The target is thioredoxin from Moheibacter.

Target sequence: MFVEIAEDNLQEVLNQNPKVLVQFGATWCGNCRLLKPKVKRLAEAYPEIQFIYVDAEKFPESRKLAEVNNLPTFAIFKDGKFVNQVVTSKEEHLKEITNEIAGL

Starting nanobody, numbered sequentially along the chain: EVKLVESGGGLVQPGGSLRLSCAASGSNVKLLAMGWYRQTPGKQRDLVADIGESGLTNYGDSVKGRFTISRDNTKNTVYLQMNSLKPEDTAVYYCYGIDYDDNLYWGQGTQVTVSS

Predicted complex (target, then binder):
């Protein structure tokens, strides 16, 4: 399932879902906009993973749950704990980190 | 009204470096994001890099690792450090900015030419 958070509450989402993949982005970030539909399609293929979009400009407390400096950043979490992240504009790299959390 | 003024363009040899600057002028200017696009004749403008007020950055694939964008919010100025320049980087570089009302502002462009 793909959800864009409307409140700065990512930690609560991580606590409620065993596997989470987060896309950190911003409204001004073109690469973030281009990858967002691809993340939505992955959410359909991986129903066991909760996919979350976080605007890292709007939600600073949620941003702190990963190391977010360059966009887009994709971070994966298992049982509320950070596992790994990647900064990429390429769907191939997004698929790789998705496979990583799917295999945990 | 916000006006953007670029500087630092010019002619440089392959492998060389340039630093572009873009200052936003106007009283009480506050920009959500600033950055750079570039354009070669007959092509669309391509993203080079942009940076948000909080320091978040986004880079075009062809410049990642070679270019560094930075921002001084107190001067409303964005900088682009361009290293390891290639002939393919030859273009007009346009500064742009986005304010909190989603208005876009463009500079007039500065030519960068990478040639021996």
């Amino acid at each position: 399932m793909f959800v864009e958070i409307a409140e700065d509450n990512l930690q609560e989402v991580l606590n409620q879902n065993p596997k989470v993949l987060v896309q950190f982005g911003a409204t001004w970030c073109g690469n973030c906009r281009l990858l967002k539909p691809k993340v939505k399609r992955l959410a359909e293929a991986y129903p066991e993973i909760q996919f979350i979009y976080v605007d890292a400009e709007k939600f600073p407390e949620s941003r702190k749950l990963a190391e977010v400096n360059n966009l887009p950043t994709f971070a994966i979490f298992k049982d509320g704990k950070f596992v790994n992240q990647v900064v990429t504009s390429k769907e191939e790299h997004l698929k790789e980190i998705t496979n990583e959390i799917a295999g945990l | 009204e916000v006006k953007l003024v670029e500087s630092g363009g010019g002619l440089v040899q392959p492998g060389g470096s340039l630093r572009l600057s873009c200052a936003a002028s106007g009283s009480n200017v506050k920009l959500l994001a600033m950055g750079w696009y570039r354009q070669t004749p007959g092509k669309q403008r391509d993203l080079v890099a942009d940076i948000g007020e909080s320091g978040l950055t986004n880079y075009g694939d062809s410049v990642k690792g070679r270019f560094t964008i930075s921002r001084d919010n107190t001067k409303n100025t964005v900088y682009l450090q361009m290293n390891s320049l290639k002939p393919e980087d030859t273009a007009v570089y346009y500064c742009y900015g986005i304010d909190y009302d989603d208005n876009l502002y463009w500079g007039q462009g500065t030519q960068v030419t990478v040639s021996s």

All structures and binding effects here are computed estimates, and none has been tested by experiment.

For I98M, in the binder's CDR3, predicted binding to the target is higher. Both isoleucine and methionine rest against the target's W28, so the gain involves no new partner. The flexible, unbranched methionine may simply settle better against the indole ring. This mutant becomes the running best.

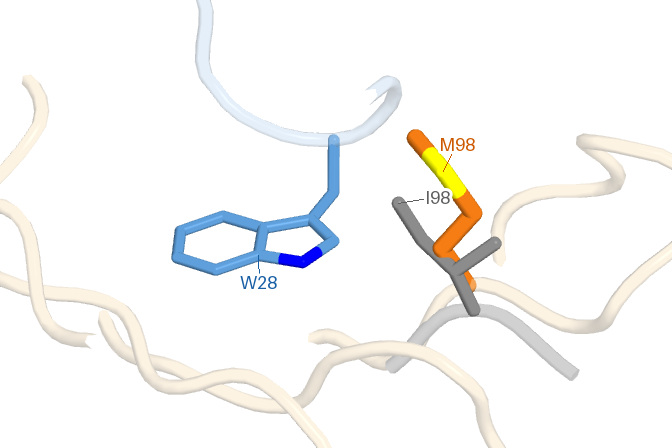
I98M beside the target's W28, with the old side chain in gray, the new one in orange and target residues in blue. These views use one predicted model apiece and draw its polar contacts as dashes; the text counts only contacts that most of the models share.

With S54I in CDR2, the binder is expected to track the running best closely. Serine hydrogen bonds to the target's E57 and R63. Isoleucine gives up those bonds and leans against E57, while the binder's L56 loses touch with that residue. The new packing may roughly repay what is lost. S54 stays.

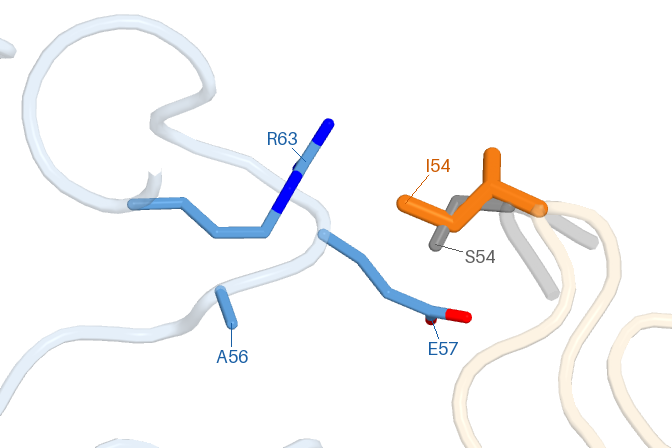
S54I with the target's A56, E57 and R63.

The predicted affinity of the G52M mutant comes out far behind the running best. This CDR2 glycine only grazes the target's W28 and E57, and with methionine the complex can no longer be modeled reliably. A glycine with little contact can still matter, perhaps because there is no room for a side chain or because the loop needs its backbone freedom. G52 stays.

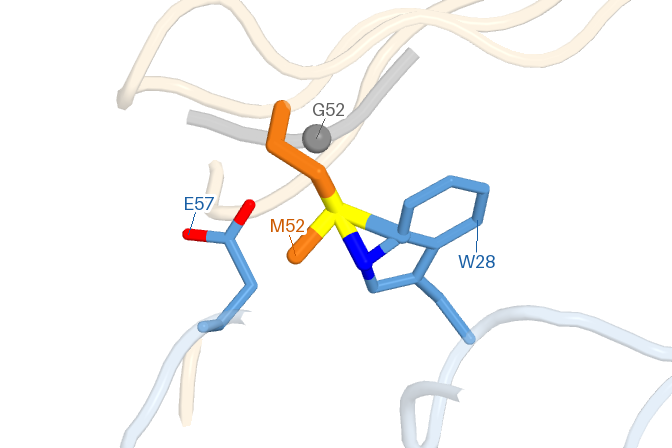
G52M with the target's W28 and E57.

The binder bearing M98L is predicted to engage the target about as tightly as the running best does. Leucine lies against the target's W28, as methionine does. Neither branches at the beta carbon, unlike the original isoleucine, which may be why both suit the ring. M98 is retained.

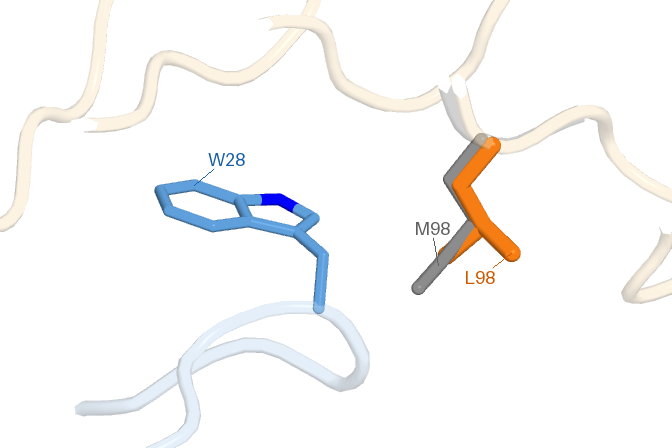
M98L with the target's W28.

The N58E mutant's computed affinity rises far above the running best. Asparagine at this CDR2 position touches the target's C29 and hydrogen bonds to N31. Glutamate keeps these interactions, fits against N31 and adds hydrogen bonds to the backbone of G30 and N31. Those residues begin a helix, where exposed backbone NH groups and the helix dipole favor a negative charge, a likely source of the gain. E58 joins M98 in the running best.

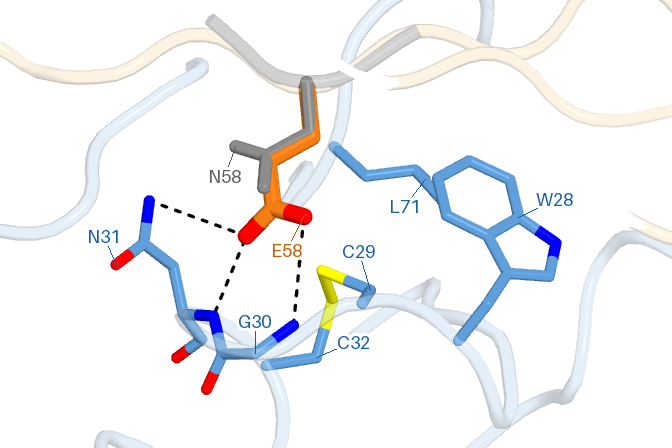
N58E with the target's W28, C29, G30, N31, C32 and L71.

T57S, also in CDR2, leaves the binder's predicted hold on the target about as it was. Both residues form backbone-to-backbone hydrogen bonds with the target's N69 and L71, along with a hydrogen bond to N70. The methyl group of threonine appears to add little, and T57 stays.

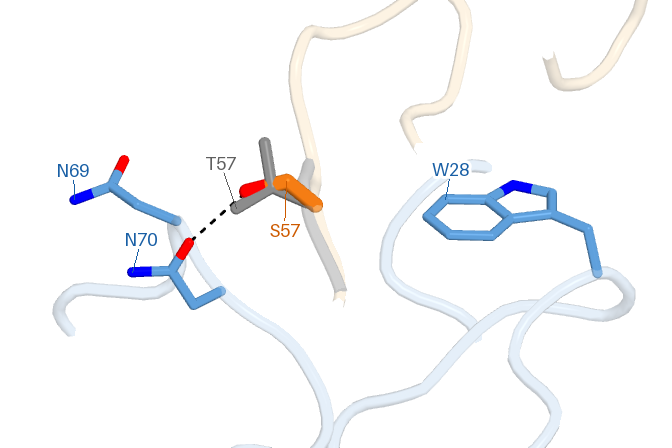
T57S with the target's W28, N69 and N70.

For L56K, predicted binding is far lower. This CDR2 leucine nestles among the target's W28, A56, E57, R63, V68, N69 and L71, whereas the lysine mutant yields no dependable model of the complex. Burying a charge in this partly hydrophobic pocket, close to R63, is probably costly. The edit is dropped.

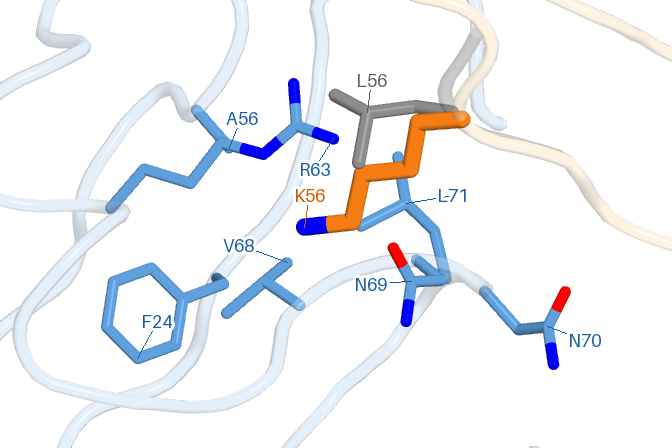
L56K laid onto the earlier design's pose, with the target's F24, A56, R63, V68, N69, N70 and L71.

With L56Y, the binder is expected to underperform the running best by a wide margin. Leucine's contacts again give way to an uncertain placement on the target. Tyrosine is uncharged, but its rigid ring and hydroxyl are plausibly too much for a pocket that fits leucine. L56 is kept.

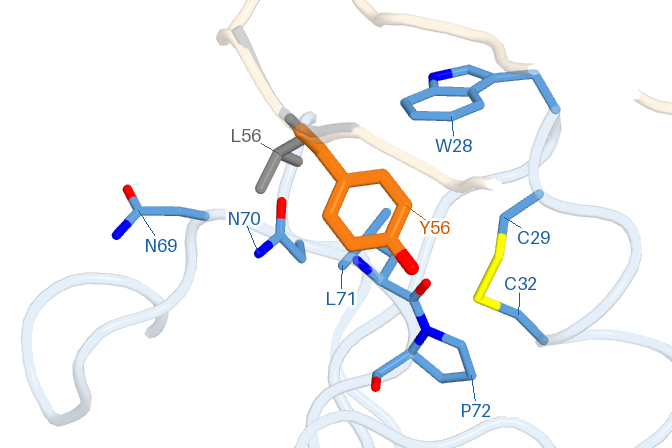
L56Y laid onto the earlier design's pose, with the target's W28, C29, C32, N69, N70, L71 and P72.

The modeled affinity of the S54T mutant comes out about even with the running best. Threonine preserves serine's hydrogen bonds to the target's E57 and R63, and adds packing and a backbone hydrogen bond with E57. The backbone of the binder's E53 also bonds to E57. These extra contacts bring no clear benefit, so S54 remains.

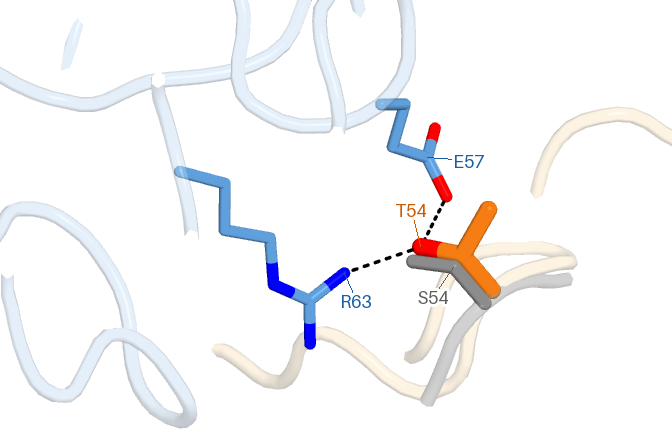
S54T with the target's E57 and R63.

The binder bearing T57I is predicted to engage the target more tightly than the running best does. Isoleucine keeps the backbone pairing with the target's N69 and L71 but loses the hydrogen bond to N70. The contacts alone do not explain the gain, though isoleucine's preference for an extended backbone may steady the pairing. I57 is carried forward with E58 and M98.

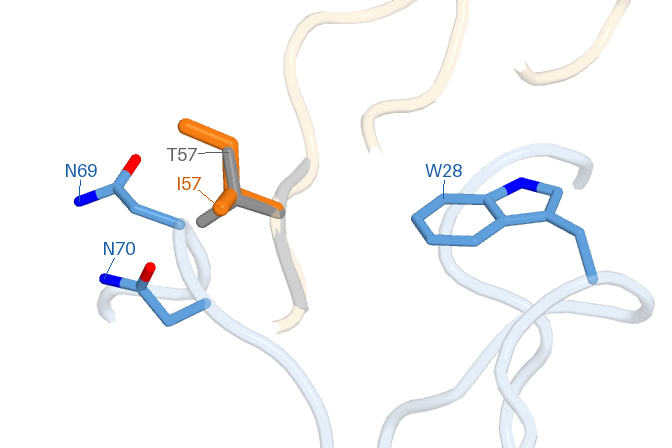
T57I with the target's W28, N69 and N70.

The S54W mutant's computed affinity sinks below the running best. Tryptophan trades serine's hydrogen bonds to the target's E57 and R63 for packing against E57. Isoleucine made a similar trade without a clear penalty, so the bulk of the ring is the likelier problem. The edit is not kept.

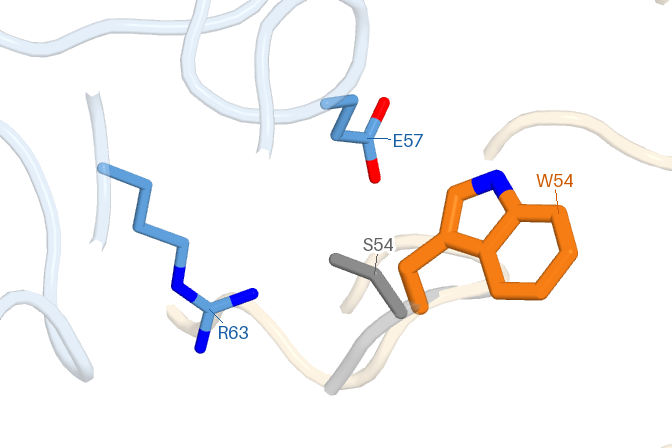
S54W with the target's E57 and R63.

S54T, now made with I57 in place, leaves the predicted hold on the target essentially unchanged. Threonine again keeps the hydrogen bonds to the target's E57 and R63 and rests against E57, while the binder's E53 gains a backbone bond to E57. The two small hydroxyl side chains seem interchangeable here, and S54 stays.

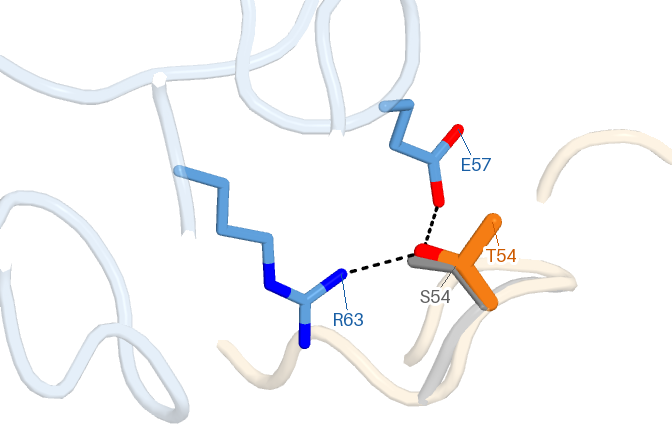
S54T in the I57 background, with the target's E57 and R63.

For L56I, predicted binding is about steady. Isoleucine retains leucine's contacts with the target's W28, A56, R63 and L71, loses E57, V68 and N69, and picks up N70. Set beside lysine and tyrosine, this suggests that the pocket accepts a change of shape if the side chain stays aliphatic and similar in size. L56 remains.

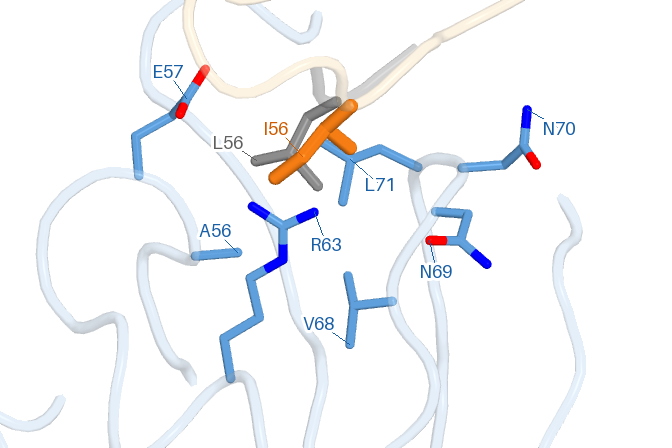
L56I with the target's A56, E57, R63, V68, N69, N70 and L71.

With A33F in CDR1, the binder is expected to fall far short of the running best. Phenylalanine touches the target's W28 as alanine does, but the binder's M98 loses its own contact with W28. The binder's S54 also loses its hydrogen bond to the target's R63 and now presses against E57. The large ring seems to crowd W28 and shift the surrounding interface. A33 stays.

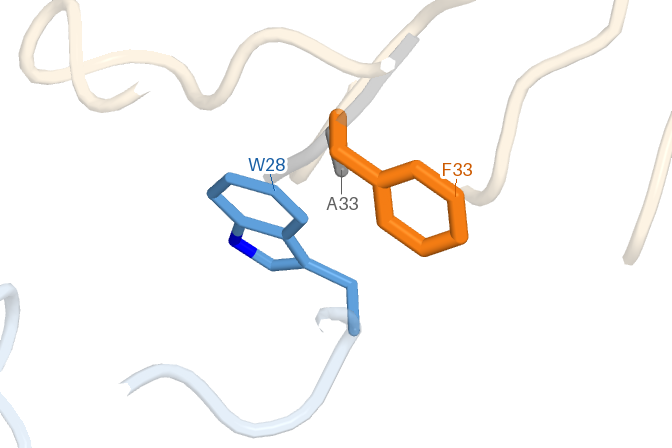
A33F with the target's W28.

The predicted affinity of the D50M mutant comes out roughly level with the running best. Aspartate and methionine at this CDR2 position both sit against the target's W28. The negative charge therefore looks dispensable, yet a more hydrophobic side chain offers no clear advantage. D50 is retained.

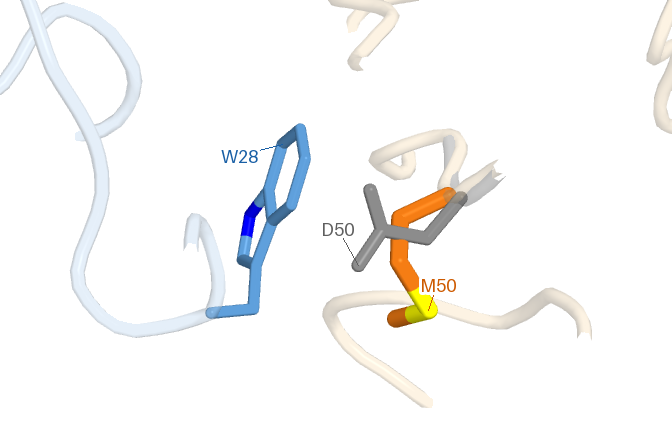
D50M with the target's W28.

The binder bearing E58P is predicted to engage the target far less tightly than the running best does. Glutamate contacts the target's C29 and hydrogen bonds to G30 and N31, while the proline mutant cannot be placed on the target with any certainty. Proline has no carboxylate to cap the helix, and its ring may also distort the backbone beside the binder's I57. E58 stays.

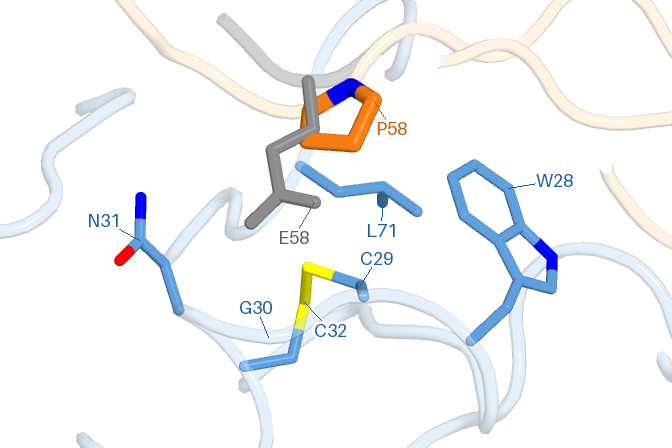
E58P with the target's W28, C29, G30, N31, C32 and L71.

The best design overall carries T57I, N58E and I98M. Its interface is modeled with confidence, and its predicted binding is far better than that of the starting nanobody.

Final sequence: EVKLVESGGGLVQPGGSLRLSCAASGSNVKLLAMGWYRQTPGKQRDLVADIGESGLIEYGDSVKGRFTISRDNTKNTVYLQMNSLKPEDTAVYYCYGMDYDDNLYWGQGTQVTVSS

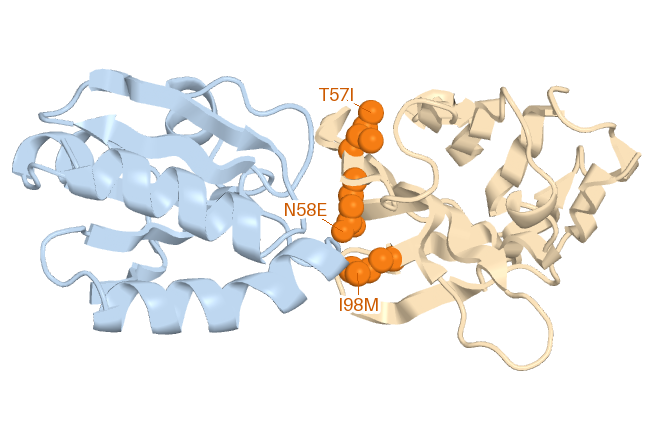
The whole final complex, with the target in pale blue, the binder in pale orange and the side chains that differ from the start as orange spheres.

The predictions favor a binder that surrounds the target's W28 without crowding it. The binder's L32, A33, D50, L56 and M98 line this ring, with methionine or leucine preferred at 98, small alanine at 33, and either aspartate or methionine accepted at 50. CDR2 carries much of the remaining interface. Position 56 calls for leucine or isoleucine in the pocket by the target's A56, R63 and L71. Position 57 pairs its backbone with the target's N69 and L71, and does best with isoleucine among the residues tried. Glutamate at 58, capping the target helix at G30 and N31, gives the largest predicted gain. Position 54, beside the target's E57 and R63, accepts serine, threonine or isoleucine. The binder's D61 also forms a hydrogen bond with the target's S89 and a salt bridge with K90 in the final model, though no mutant tests their value.

The same predictions argue against replacing the binder's G52 with a long side chain, placing a bulky ring at 33, 54 or 56, putting lysine at 56, or introducing proline at 58.